A binder for the Antitoxin Xre/MbcA/ParS-like toxin-binding domain-containing protein of the Burkholderia cepacia complex faces a mixed surface. Aromatic and aliphatic side chains lie beside arginines and exposed backbone, so the problem is to cover the greasy parts while leaving the polar groups with partners or with water. The structures and binding effects described here are all predictions, and none has been measured.

The target sequence is: MIAGAVRREVTRQLLMIESQRESDSLRAVRAYARKVFGSTAIADRGLQRPSVRLGGESPVTWLQHHNDPAEVYGALDAIAYGTPV

The starting minibinder, 92 residues long, is: SLIELFLEFVKARYYHGKGLGVSDEELLNAAEKVLKKLKEEGVSEKELMKRVLSDPEVIKELAKELNVSPEEAKTLVKKGINFLAFFAPPNQ

Computed backbone of the complex, before any changes:
């Protein structure tokens, strides 16, 4: 009983930490996309569009499902620096 | 032509980034025209990039119009291609 309550509280805290990390990742990606596209509106539209590179998911959906921003940053870096995709 | 539409998009993106009279809507419209033309002609973004980068007169003219080096003009072409690839919709 006491051990179960502790386990539930630890699980809740881990979920809160994971949710905050996802929010921070999206915030960072949006900030970078804004610089890359030169506009908040263009960046937001681009981050919500399905992408062939992301298997048909939008960058926003990708970040929610994969918790790894690497593919999104790679696509944005290609635009920022003109590197191969 | 496809190359003319693409060069207009590259110039539009360059001036938009500098805050020089190109709106978000104008930039996105220029990109959409290129994407539609690529689809109509069955040409990939990578093939378009090869055509433009292999033509030194196109690069020289772009550099002159933007007052940038030929090397920077080539980089602007590559950045423009990657912008188009990012915004290209998945095939159905």
């Amino acid at each position: 009983m006491i051990a179960g309550a502790v386990r539930r509280e630890v699980t809740r805290q881990l979920l809160m930490i994971e949710s905050q990390r996802e929010s921070d990742s999206l915030r960072a990606v949006r900030a970078y996309a804004r610089k890359v596209f030169g506009s908040t509106a263009i960046a937001d539209r681009g981050l919500q569009r399905p992408s062939v590179r992301l298997g048909g998911e939008s960058p926003v959906t990708w970040l929610q499902h994969h918790n790894d921003p690497a593919e999104v940053y790679g696509a944005l870096d290609a635009i920022a620096y003109g590197t191969p995709v | 032509s496809l190359i003319e539409l693409f060069l207009e998009f590259v110039k539009a993106r360059y001036y938009h980034g500098k805050g020089l009279g190109v709106s978000d809507e104008e930039l996105l419209n220029a990109a959409e025209k290129v994407l539609k033309k690529l689809k109509e002609e069955g040409v990939s973004e990578k093939e378009l990039m090869k055509r433009v980068l292999s033509d030194p007169e196109v690069i020289k003219e772009l550099a002159k119009e933007l007052n940038v080096s030929p090397e920077e003009a080539k980089t602007l072409v590559k950045k423009g291609i990657n912008f188009l690839a990012f915004f290209a919709p998945p095939n159905q």

The binder meets the target mainly through helices 2 and 5. Each design mutates the parent sequence, meaning the best binder so far, and is compared with it.

The first design carries L27V in helix 2, where the binder's Leu27 only grazes target Ile42. Predicted affinity rises. Val27 rests against Ile42, while binder Asp24 gains contact with target Ala41 and binder Phe86 with target Pro59. The shorter side chain probably lets the helix settle more closely. L27V joins the parent sequence.

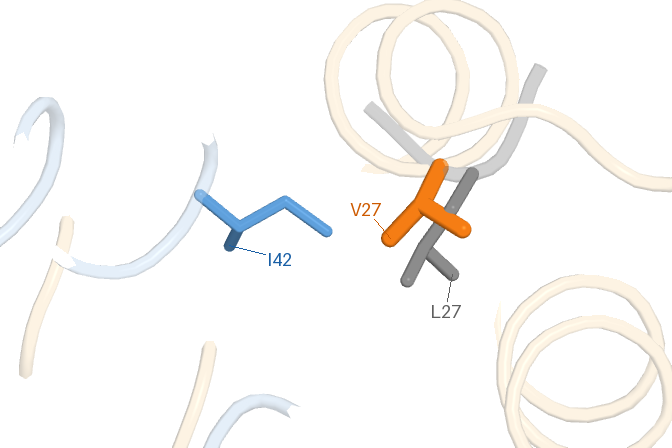
L27V beside target Ile42, with the old side chain in gray, the new one in orange and the target's residue in blue. Throughout, dashed lines are the polar contacts of just the one model drawn; the text follows the consensus of the predictions, so the two can differ.

In helix 5, F87I replaces a ring that lies against target Phe37, Arg45, Gly46 and Arg49, at a position that also makes a backbone hydrogen bond to Arg49. Predicted affinity falls sharply. Ile87 keeps the bond but touches only Arg49, and binder Asp24 loses target Ala41. A shorter, branched side chain apparently cannot span the patch that the flat ring covers, so Phe87 stays.

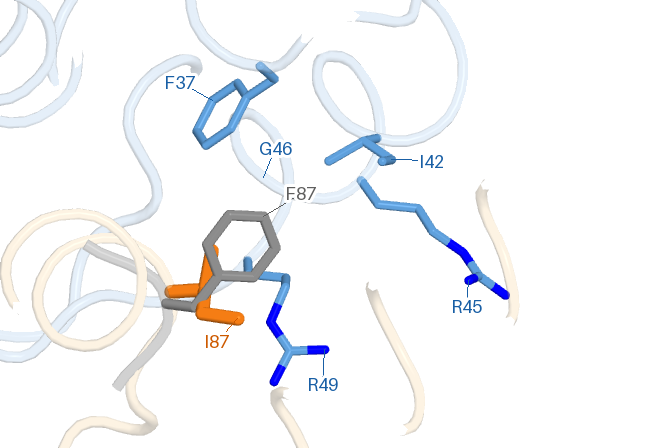
F87I with target Phe37, Ile42, Arg45, Gly46 and Arg49.

The binder's Asp24, in helix 2, hydrogen-bonds to target Ser39 and touches target Ala41 and Ile42. D24G is expected to reduce affinity greatly. No reliable bound arrangement emerges, so there are no new contacts to read. Glycine removes the polar side chain and tends to loosen helices, and either effect could contribute. Asp24 is kept.

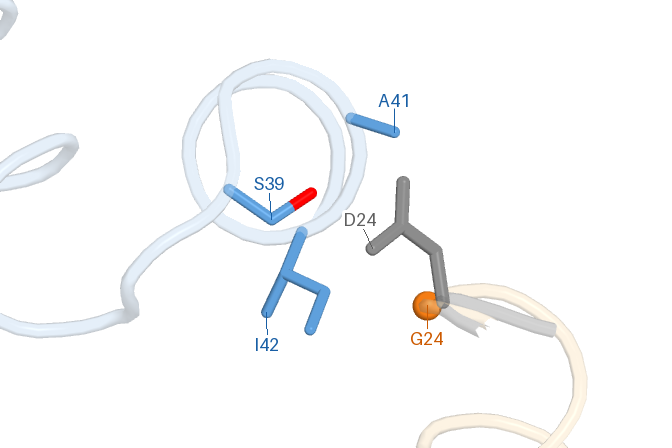
D24G with target Ser39, Ala41 and Ile42.

K79N changes a lysine in binder helix 5 that leans on target Tyr81. Predicted affinity is much lower. Asn79 touches target Ile79 and hydrogen-bonds to the backbone of target Ile79 and Gly82, but leaves Tyr81. New hydrogen bonds need not be a net gain, since the groups involved must first give up water. The lysine's reach or charge probably matters more, and it remains.

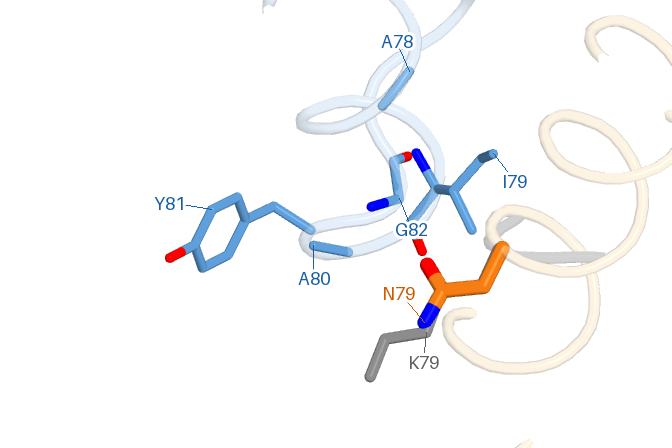
K79N with the target stretch from Ala78 to Gly82.

The mutation E65D shortens a glutamate in binder helix 4 that has no lasting contact with the target. Predicted affinity is essentially unchanged. Asp65 also stays clear of the target, although binder Pro90 picks up target Val52. A conservative swap away from the interface plausibly has little to act on, and it is not carried forward.

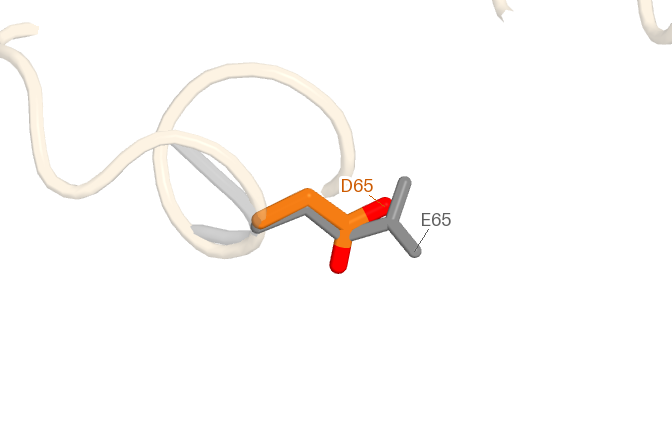
E65D, with no target residue near enough to draw.

Back in helix 2, L35E puts an acid in place of a leucine that brushes target Arg49. Predicted affinity falls. Glu35 finds no stable partner on the target, the parent's salt bridge from binder Glu32 to Arg49 disappears, and binder Asp24 loses target Ala41. A second negative charge one helical turn from Glu32 may disturb the existing pairing, or the leucine may help support the helix. Leu35 stays.

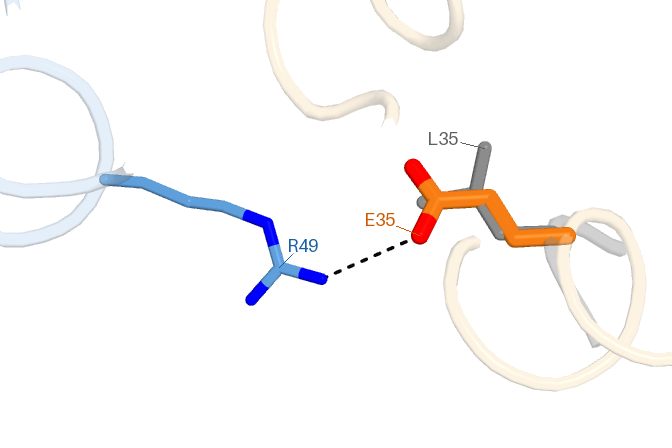
L35E with target Arg49.

F83L, in helix 5, exchanges a ring that contacts target Phe37 and Ile42 for an aliphatic side chain. This design is expected to reduce affinity substantially. Leu83 touches target Phe37 and Ile79 but no longer Ile42. Nearby, binder Phe86 loses target Leu76 and binder Phe87 loses target Arg45, which suggests that the shape of Phe83 helps seat its neighbors. The parent sequence keeps it.

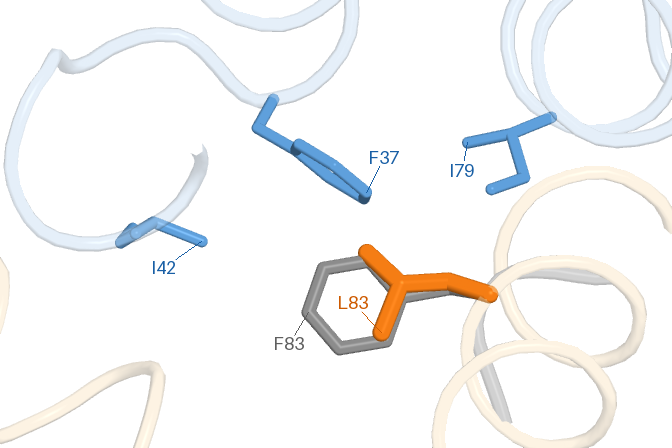
F83L with target Phe37, Ile42 and Ile79.

On the same helix, A85E adds a charge where the binder's alanine lightly meets target Ser51. Predicted affinity holds about level. Glu85 only skims target Ser51 and Arg53, forming no salt bridge, while binder Lys79 gains contact with target Ala80. The acid probably remains mostly in water, and the mutation is set aside.

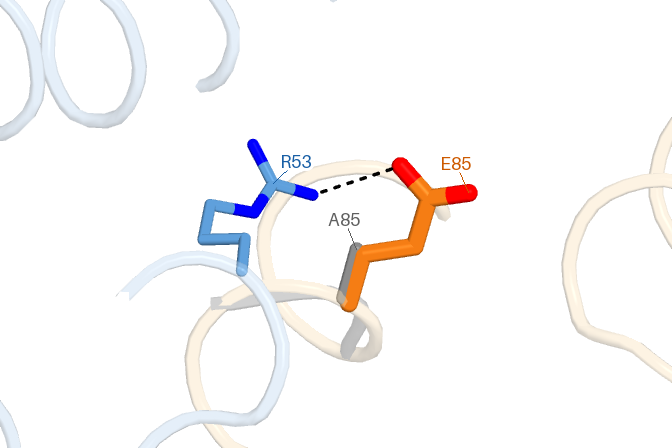
A85E with target Arg53.

K79E reverses the charge of the binder lysine that rests on target Tyr81. Predicted affinity falls steeply. Glu79 contacts target Ile79, Ala80 and Gly82 instead, and binder Asp24 loses target Ala41. A target helix ends here, and the backbone carbonyls at such an end generally favor a positive neighbor, which may explain why neither an acid nor an amide replaces lysine. Lys79 is retained.

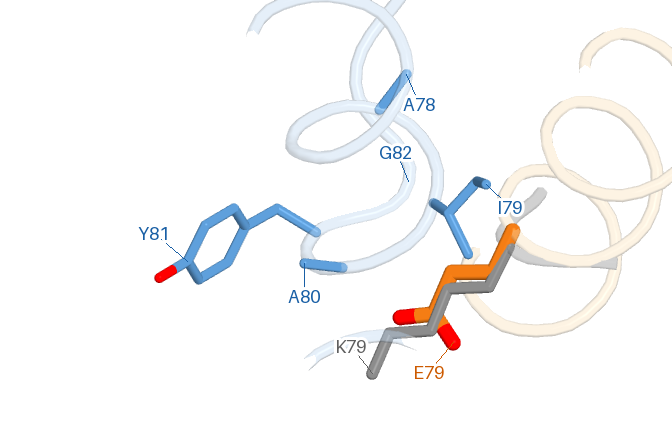
K79E with target Ala78, Ile79, Ala80, Tyr81 and Gly82.

The next design, V27F, enlarges the helix 2 residue that sits against target Ile42. Its predicted affinity is far lower. Phe27 still touches Ile42, binder His16 gains target Gly38, and binder Lys79 gains contact and a hydrogen bond with target Ala80. However, binder Asp24 loses target Ala41 and binder Phe87 loses target Arg45. The ring likely shifts how the binder sits. With valine preferred over both leucine and phenylalanine, space seems limited, and Val27 stays.

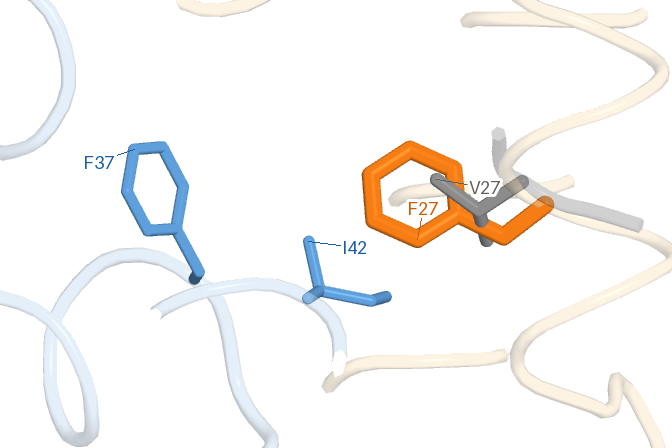
V27F with target Phe37 and Ile42.

In helix 1, H16Y replaces a histidine in glancing contact with target Phe37, Gly38, Ser39 and Ile42. The mutation is expected to reduce affinity. Tyr16 lies against Gly38 and Ser39 and hydrogen-bonds to the Gly38 backbone, so the contacts do not explain the decline. The binder keeps His16.

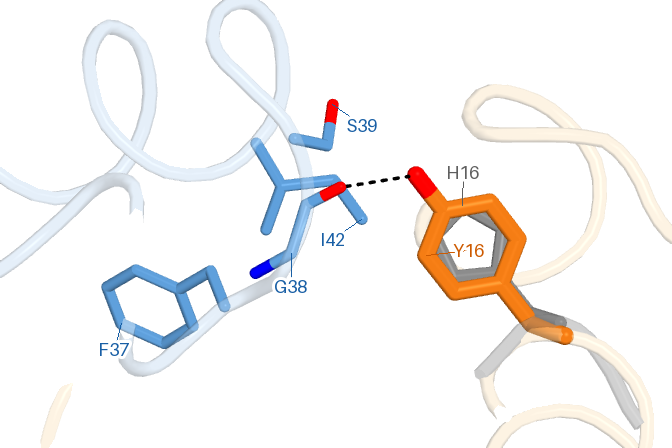
H16Y with target Phe37, Gly38, Ser39 and Ile42.

Also in helix 1, R13W replaces an arginine that just reaches target Val36 and Ile79. Predicted affinity is higher. Trp13 presses against Ile79 and hydrogen-bonds to the backbone of target Phe37. Elsewhere, binder His16 gains target Ile42, binder Glu25 forms a salt bridge with target Arg45, and binder Lys79 bonds to the backbone of target Ala80. The indole probably suits this spot because it offers both a broad nonpolar face and a hydrogen-bond donor. The parent sequence becomes R13W/L27V.

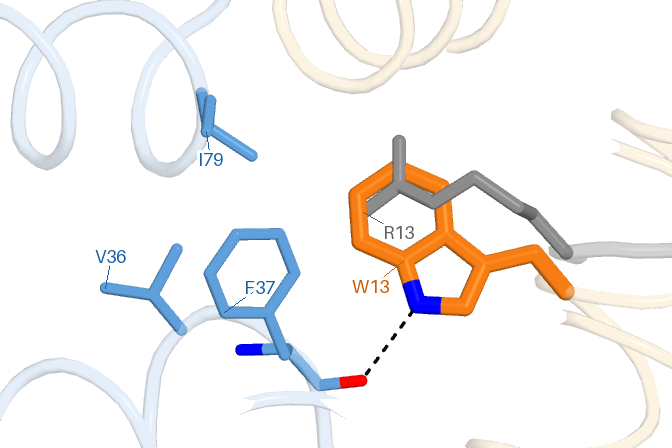
R13W with target Val36, Phe37 and Ile79.

K79L puts a purely nonpolar side chain in place of the lysine, which now both touches target Tyr81 and bonds to the backbone of target Ala80. Predicted affinity falls a long way, and the binder cannot be placed on the target with confidence. Leucine's side chain cannot donate that bond. Taken with the asparagine and glutamate designs, this suggests a need for a long chain with a positive tip, and Lys79 again remains.

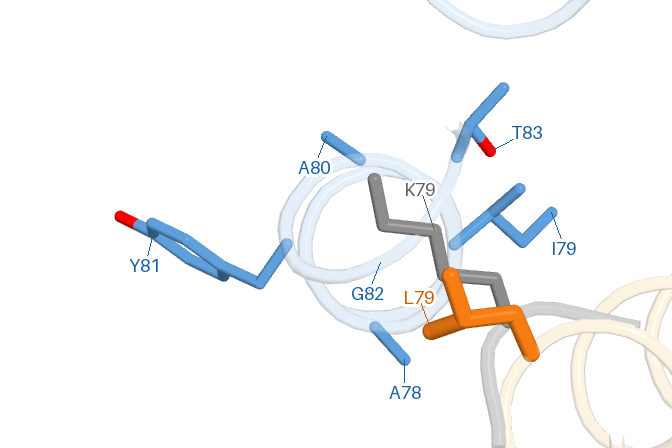
K79L with the target stretch from Ala78 to Thr83.

E65K reverses a charge in binder helix 4, where Glu65 still has no persistent target partner. Predicted affinity is about the same. Lys65 finds no partner either, so the position appears tolerant of both charges. The parent sequence is unchanged.

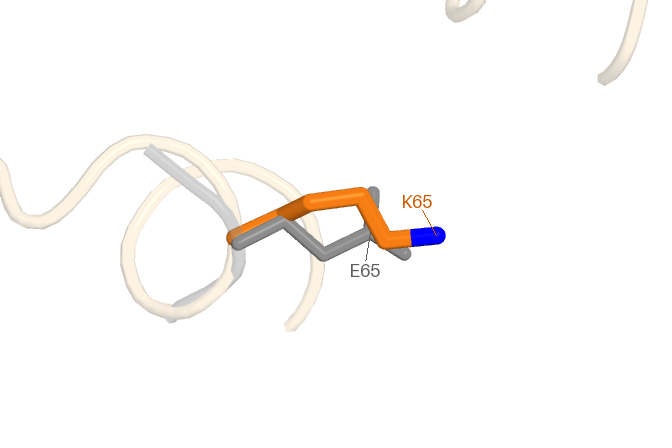
E65K, with no target residue within drawing distance.

In the loop after helix 5, P89T replaces a proline that lightly touches target Arg49, Pro50 and Val52. This design is expected to enhance affinity. Thr89 makes the same faint contacts, which leaves the gain unexplained. One possibility is that removing the proline ring frees the loop to adjust its backbone. P89T is carried forward.

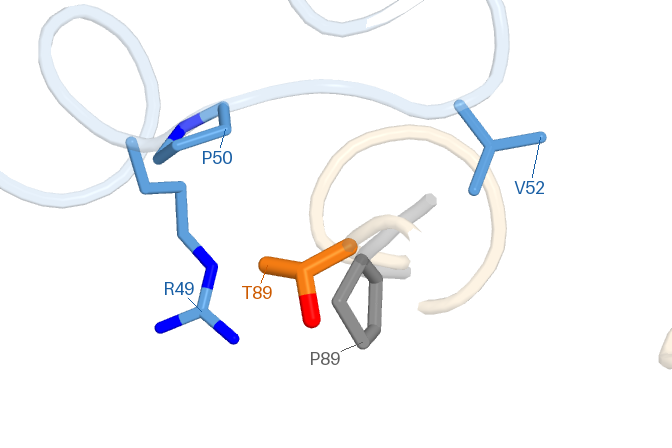
P89T with target Arg49, Pro50 and Val52.

F83Y adds a hydroxyl to the helix 5 ring that meets target Phe37 and Ile42. Predicted affinity is much lower. Tyr83 keeps only Phe37, binder His16 also loses Ile42, and the hydrogen bonds from binder Trp13 and Lys79 to the target backbone vanish. The hydroxyl likely crowds a snug, nonpolar site. Since leucine is also disfavored, the fit seems specific to phenylalanine, which stays.

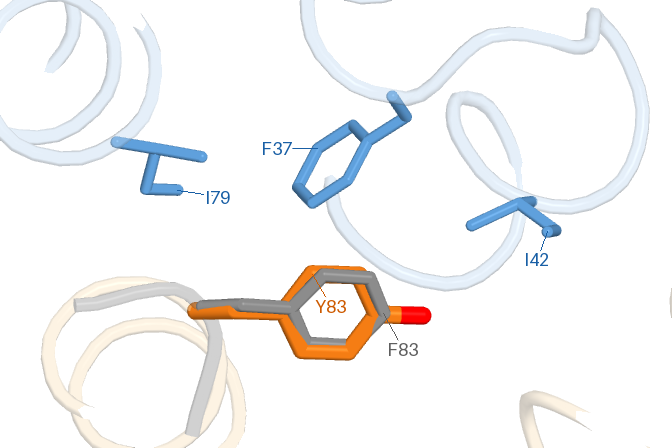
F83Y with target Phe37, Ile42 and Ile79.

The best design overall is R13W/L27V/P89T. Its predicted affinity is far higher than that of the starting binder, and its interface is modelled with confidence.

Its sequence is: SLIELFLEFVKAWYYHGKGLGVSDEEVLNAAEKVLKKLKEEGVSEKELMKRVLSDPEVIKELAKELNVSPEEAKTLVKKGINFLAFFATPNQ

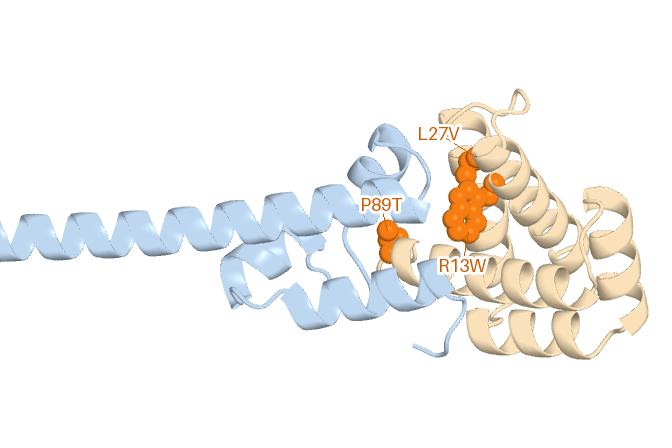
The final complex, with the target in pale blue, the binder in pale orange and the side chains of R13W/L27V/P89T as orange spheres.

For this target, the predictions favor an aromatic core on binder helix 5. Binder Phe83, Phe86 and Phe87 all meet target Phe37, with Phe83 extending to target Ile42 and Phe87 to target Arg45, Gly46 and Arg49. Around that core, they favor a compact valine at binder position 27 and side chains that pair with the target's polar groups: binder Trp13 with the backbone of target Phe37, binder Asp24 with target Ser39, and binder Lys79 with the backbone of target Ala80. Threonine is preferred to proline at binder position 89. The final model also links binder Glu32 to target Arg49, binder Asn82 to the backbone of target Ala78 and Thr83, and the backbones of binder Ala88 and target Val52, although these binder residues, like Phe86, are never mutated.

The predictions argue against aliphatic replacements for the binder's rings at 83 and 87, a hydroxyl at 83, bulk at 27, glycine at 24, and an amide, acid or leucine at 79. Tyrosine at 16 and glutamate at 35 carry smaller predicted penalties, while the changes tried at 65 and 85 make little difference.